# Side-chain swaps in a nanobody against a SEL1-like repeat protein

The target is a SEL1-like repeat protein from Bradyrhizobium.

Target sequence: MPAIRLFRPLAETGNAKAQHLVGVMYRKGQGVARNSARAFMWLSLAARRGDARAKAELQQVSQAMSPQEISQAGEMVQTCEASNYRACEY

Starting nanobody, numbered sequentially: QVQLVESGGGLVQAGGSLRLSCAASGFTLSLAVSYWYRQAPGKEREWVAAIRGKGDGIEYADSVKGRFTISRDNAKNTVYLQMNSLKPEDTAVYYCYVIYDGIYWGQGTQVTVSA

Predicted complex (target, then binder):
Amino acid sequence: MPAIRLFRPLAETGNAKAQHLVGVMYRKGQGVARNSARAFMWLSLAARRGDARAKAELQQVSQAMSPQEISQAGEMVQTCEASNYRACEY
Amino acid sequence: QVQLVESGGGLVQAGGSLRLSCAASGFTLSLAVSYWYRQAPGKEREWVAAIRGKGDGIEYADSVKGRFTISRDNAKNTVYLQMNSLKPEDTAVYYCYVIYDGIYWGQGTQVTVSA
């Protein structure tokens, strides 16, 4: 079973450590295709909830993203949080 | 706690100028990346300008190059958007986006440019 399937349910409950791990998986392409916008989304959620490693990694990811990718990721974060994690992009 | 307050919008005639401000609290803007975005009625939000870290990463959308200038005053912890030669198509709600330990934005400030 891919590790992301284990952490996704926890990330959807707002668990900051799980959100950080899912974000790292998208950043590095671990068990999923590499996706900077999704990495940014999950790392942002974890960082906002106080995960220090997610904050550092978010800064790194954002420096490599275009302004258009940042805008897209910001809308994904807003949609995910407003839906109480029911409408998050995977 | 991070807060962003946009201001400086209003009604202006075509060819006029406005300066938008985005005052930040809860973090230091020189450690963050700041953006201006805008959203016209019935349209998707679009990127306008960006300023990074030390200020050496300034970028503009093609539609505003030469007319708009993004800047930052570190002493006031505020990002500005100087808008000159305004056109009716610049009418929109303008948002300040900031990336520091997450992505943050304010309520926006309305800019209306009359013909």

All structures here are computed, and each effect on binding reflects how a structure prediction model rates the interface, not a measurement.

## CDR3 position 101 and CDR1

D101Y, in the binder's CDR3, scores below the starting design. Neither sequence docks reliably, so contacts cannot explain the difference, and the start remains the current lead.

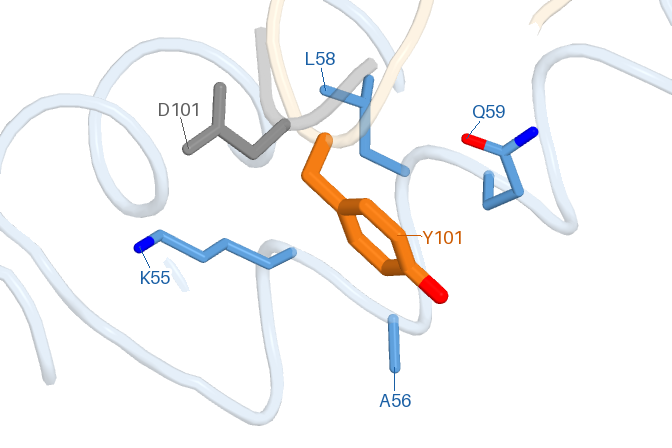
D101Y near target K55, A56, L58 and Q59, with the old side chain gray, the new one orange and target residues blue. Here and below, any dashes link polar atoms that lie close in one sampled model; the discussion ignores those that don't recur across predictions.

L31T+V33L, in CDR1, is expected to be a stronger binder and becomes the current lead. A defined binding mode appears, in which L33 rests against target S62 and Q63 while T31 grazes target Q59. The longer leucine may reach a surface that valine cannot, but this variant does not separate the two swaps.

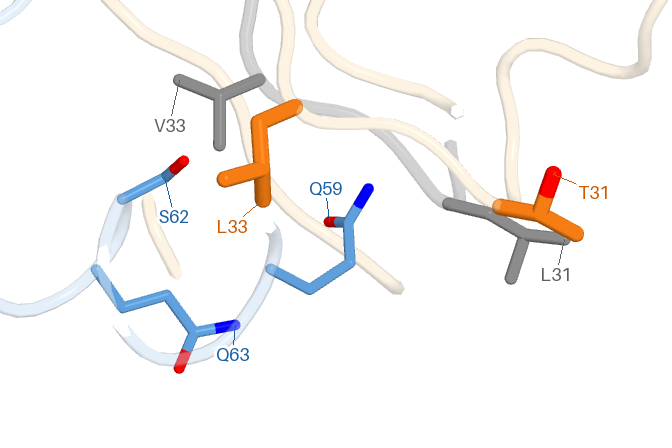
L31T+V33L with target Q59, S62 and Q63.

D101Y on this new background is inferior by the score and is dropped. D101 lies against target A47 and K55 and forms a backbone-to-backbone hydrogen bond with target R48. Y101 instead meets target K55 and A56, and both contacts and hydrogen-bonds through its backbone to target Q59. Binder R52 and Y97 gain contacts, but binder Y37, I99 and Y100 lose interactions with target P67, L58 and K55, respectively. Here the ring appears to fit only at the expense of other parts of the interface.

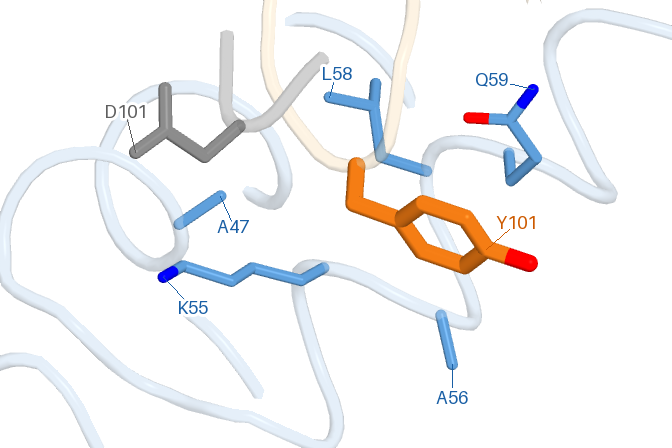
D101Y with target A47, K55, A56, L58 and Q59.

## CDR2 and the neighboring loops

Y35A+R52Y is predicted to destabilize the complex severely. In the current lead, binder Y35 (CDR1) covers target I70 and binder R52 (CDR2) brushes target Q63, whereas the variant has no dependable placement. Stripping the ring from a hydrophobic contact is a plausible cause, although the CDR2 swap may contribute.

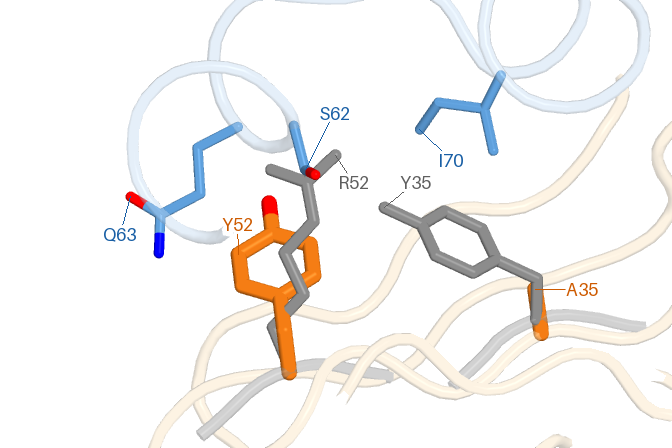
Y35A+R52Y laid onto the earlier design's pose, with target S62, Q63 and I70.

R52I+Y100V also scores far below the current lead. Binder Y100, in CDR3, lies along target K55 and hydrogen-bonds to it, while its backbone bonds to target Q59. These contacts and the light touch of R52 give way to an uncertain binding mode. Valine has neither tyrosine's reach nor its hydroxyl, and isoleucine lacks arginine's polar tip, so either swap could be responsible.

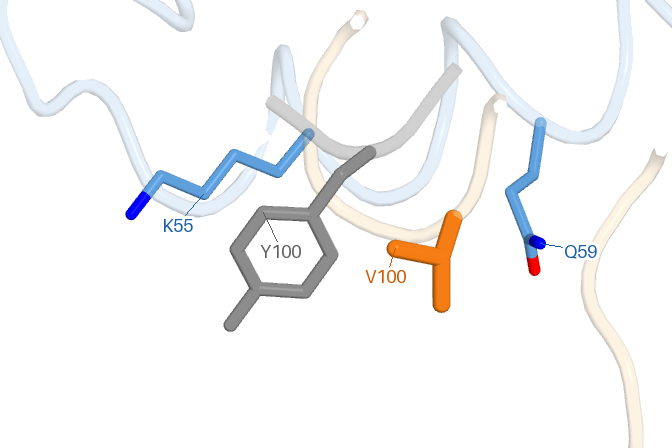
Y100V with target K55 and Q59.

Y100T+D101L is expected to be a much weaker binder. The variant cannot be placed with confidence, so the CDR3 contacts with target A47, R48, K55 and Q59 are no longer supported. Both variants that shorten Y100 fare badly, which suggests that its ring matters, but each carries a second swap.

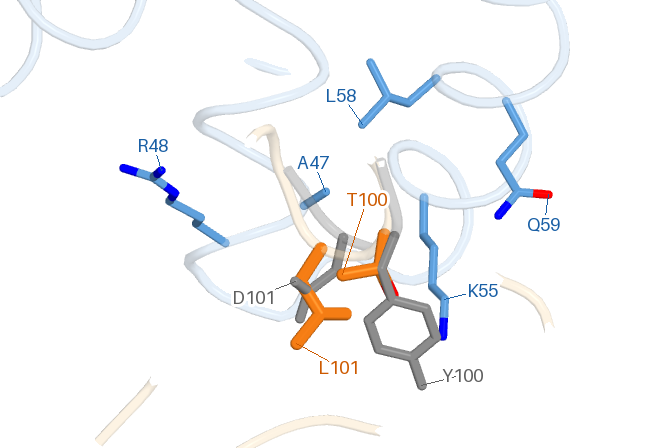
Y100T+D101L with target A47, R48, K55, L58 and Q59.

S34I+G57R is superior by the score, and both swaps are carried forward. Position 34, in CDR1, has no consistent target contact before or after, and position 57, in CDR2, goes from none to a glancing one with target Q63. The clearer gains lie elsewhere: binder framework residue R45 forms a salt bridge with target E75, and binder R52 hydrogen-bonds to the backbone of target M65. The benefit may be indirect, through the shape or seating of the loops, and cannot be assigned to either swap.

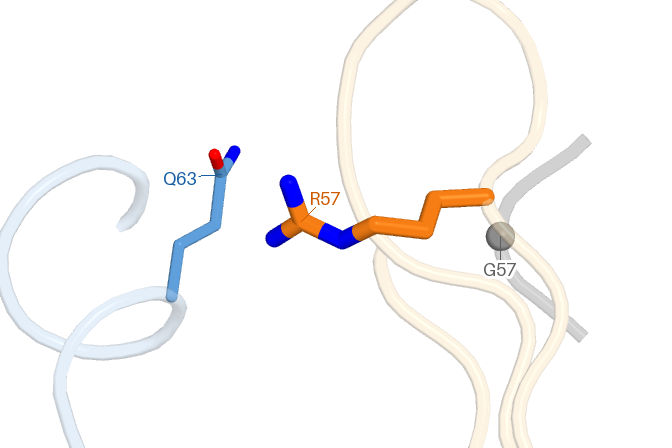
G57R with target Q63.

## The surface around target I70

Y35H is far inferior by the score. The tyrosine's contact with target I70 is lost along with any well-defined docking. Histidine retains a ring, but a smaller and more polar one, which probably makes a poor cover for an aliphatic side chain.

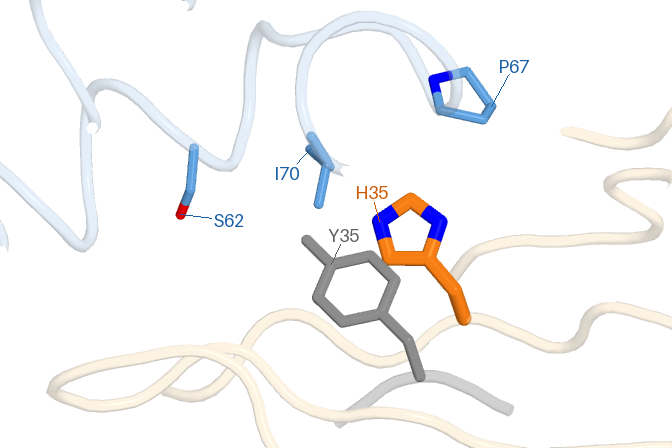
Y35H with target S62, P67 and I70.

I99S, in CDR3, is predicted to destabilize the complex greatly. Binder I99 nestles among target F40, L58 and I70, and its backbone hydrogen-bonds to target Q59. Serine trades all of this for a hydrogen bond to target S62. Its neighbors suffer too, as Y100 releases target K55 and D101 loses its backbone bond with target R48. The isoleucine thus seems to anchor the loop in a hydrophobic patch, a role that a small polar residue cannot fill.

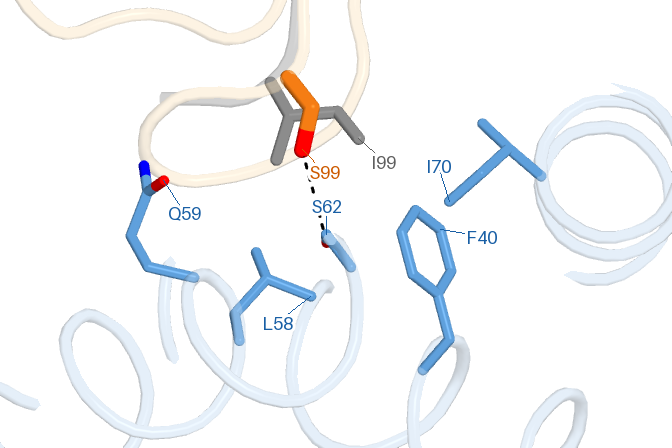
I99S with target F40, L58, Q59, S62 and I70.

L33T+Y35R scores far below the current lead. Binder L33 normally leans on target S62 and Q63, and Y35 on target I70, but this variant finds no reliable position. Threonine shortens one contact residue and arginine puts a charge beside a hydrophobic one, and their effects cannot be separated.

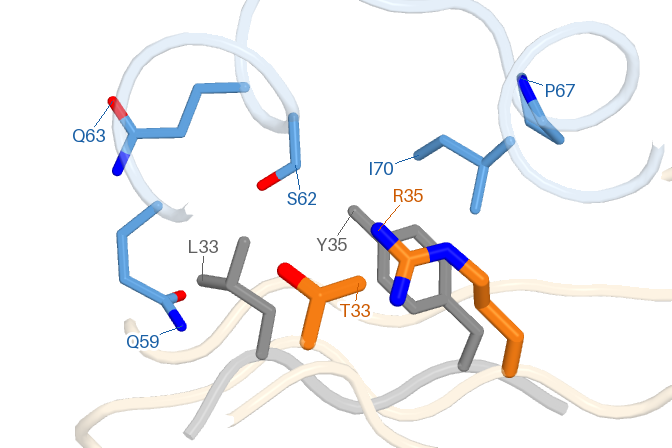
L33T+Y35R with target Q59, S62, Q63, P67 and I70.

Y35F scores about level with the current lead, which keeps its tyrosine. F35 preserves the contact with target I70 and also meets target P67, while the backbone of binder G53 gains a hydrogen bond to target Q63. The hydroxyl appears dispensable as long as the six-membered ring remains.

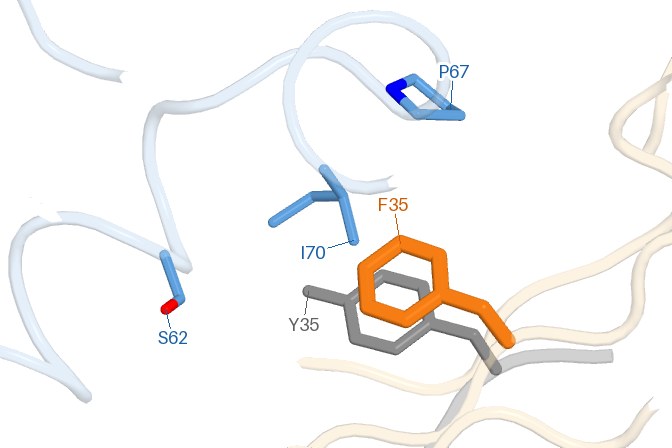
Y35F with target S62, P67 and I70.

With Y35N, the nanobody is expected to be a far weaker binder. The small amide replaces the ring over target I70, and no trustworthy binding mode remains. Of the residues tried at position 35, only tyrosine and phenylalanine sustain the modelled complex, pointing to a need for a large, mostly nonpolar aromatic face.

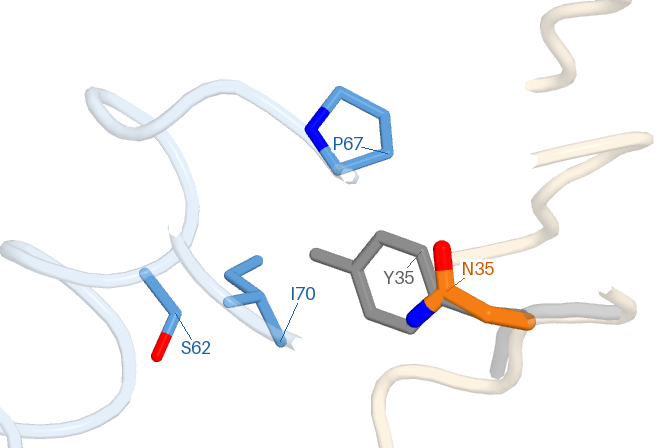
Y35N laid onto the earlier design's pose, with target S62, P67 and I70.

## The CDR2 edge

R57K leaves the score essentially unchanged, and the current lead retains arginine. Lysine keeps the positive charge but gives up the faint contact with target Q63, which therefore seems to contribute little.

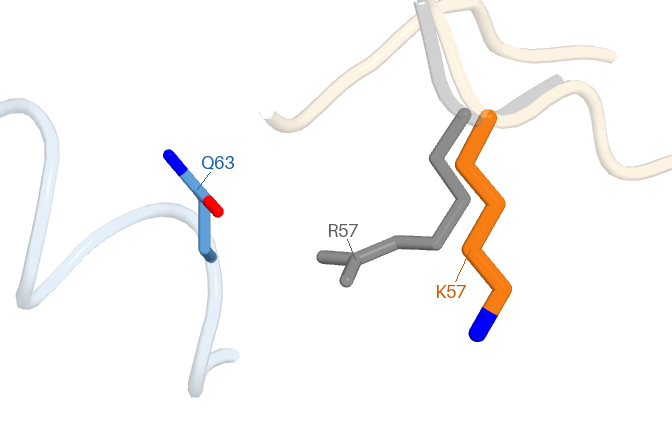
R57K with target Q63.

## Around target R48 and K55

D101Y, now made on the background containing I34 and R57, is predicted to stabilize the complex and becomes the current lead. D101 touches target K55 and shares a backbone hydrogen bond with target R48, whereas Y101 spreads across target A47, G50, A52 and K55. Further along CDR3, I103 gains a backbone hydrogen bond to target S44 and a contact with target V77, and Y104 settles against target R48. In exchange, binder L33 leaves target Q63, and Y100 loses its hydrogen bonds to target K55 and Q59.

The small alanine and glycine residues plausibly offer a shallow bed for the ring. The same swap scores below its parent on both earlier backgrounds, so its value seems to depend on S34I+G57R allowing CDR3 to sit differently.

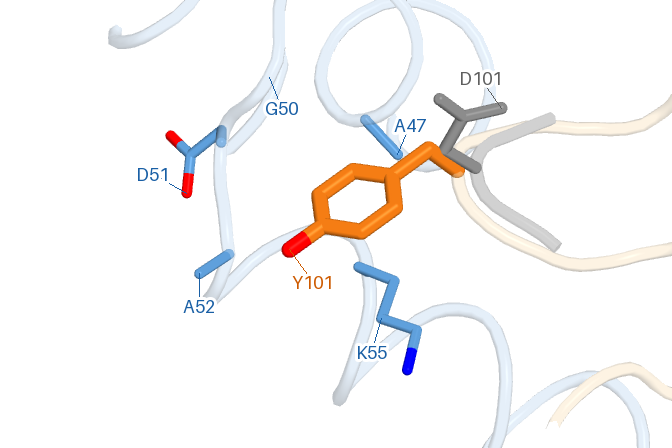
D101Y with target A47, G50, D51, A52 and K55.

Y101H+Y104H is much inferior by the score. H101 keeps only target K55 from the tyrosine's broad footprint, and H104 just skims target R48. Binder L33 regains target S62 and Q63, but the R45 salt bridge and the contact of Y100 with target K55 disappear. The smaller, more polar rings probably cover this surface less well, although their individual shares are unknown.

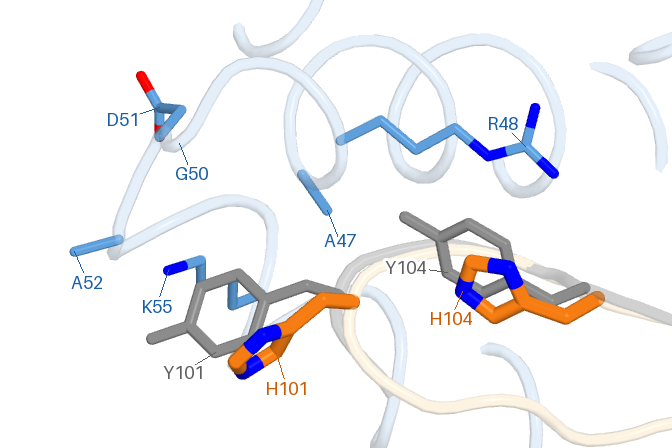
Y101H+Y104H with target A47, R48, G50, D51, A52 and K55.

T31L, which restores the starting residue in CDR1, scores far below the current lead and is not kept. T31 lightly touches target K55 and Q59, and L31 only Q59. Binder L33 and Y97 gain contacts, while binder Y37 loses target P67, R52 loses its bond to the backbone of target S62, and Y100 loses target K55. The small local change does not explain so large a drop, but the bulkier leucine may shift how the whole nanobody sits.

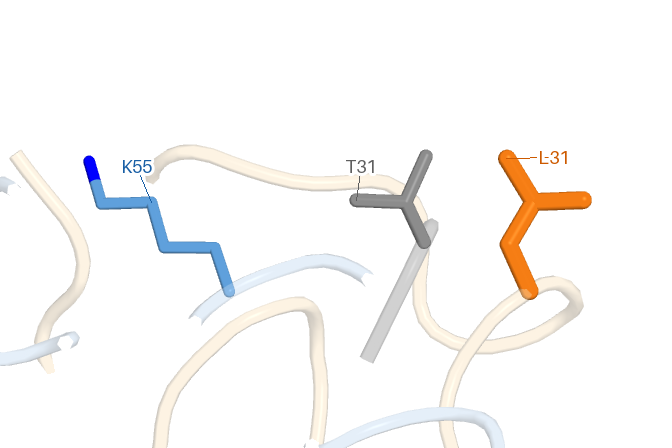
T31L with target K55.

## The resulting interface

The best design carries L31T+V33L+S34I+G57R+D101Y. It scores far above the start and has a confidently predicted interface.

Final nanobody: QVQLVESGGGLVQAGGSLRLSCAASGFTLSTALIYWYRQAPGKEREWVAAIRGKGDRIEYADSVKGRFTISRDNAKNTVYLQMNSLKPEDTAVYYCYVIYYGIYWGQGTQVTVSA

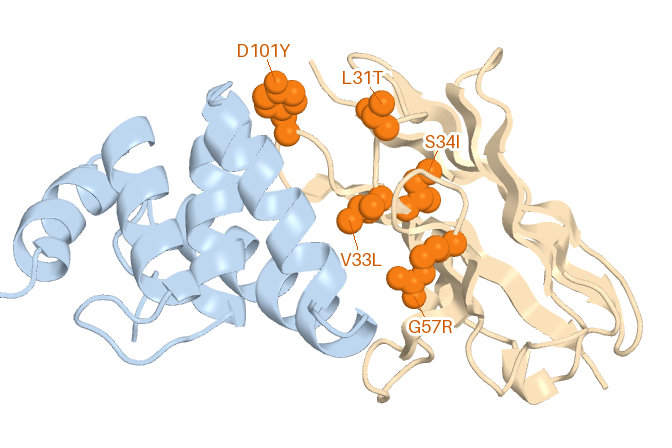
The whole final complex, with the target pale blue, the binder pale orange and side chains that differ from the start as orange spheres.

The predictions favor a hydrophobic center on this largely helical site. Binder I99 fills the patch formed by target F40, L58 and I70, and tyrosine or phenylalanine at binder position 35 covers target P67 and I70. Beside them, CDR3 tyrosines are favored: Y100 against target K55, Y101 over target A47, G50, A52 and K55, and Y104 against target R48. The evidence for Y100 and Y104 comes from paired swaps, and Y101 helps only on the background with I34 and R57.

In the modelled complex, binder L33 meets target Q59, R52 hydrogen-bonds to the backbone of target S62, Q63 and M65, and I103 lies against target F40, G74 and V77. The framework also contributes, with Y37 and W47 at target P67, W105 at target G74 and Q78, and R45 paired with target E75. These framework residues and I103 are untested by swaps. At the edge, arginine and lysine serve about equally at binder position 57.

The predictions argue against small or polar replacements at binder positions 35 and 99, against shrinking the CDR3 tyrosines, and against leucine in place of T31.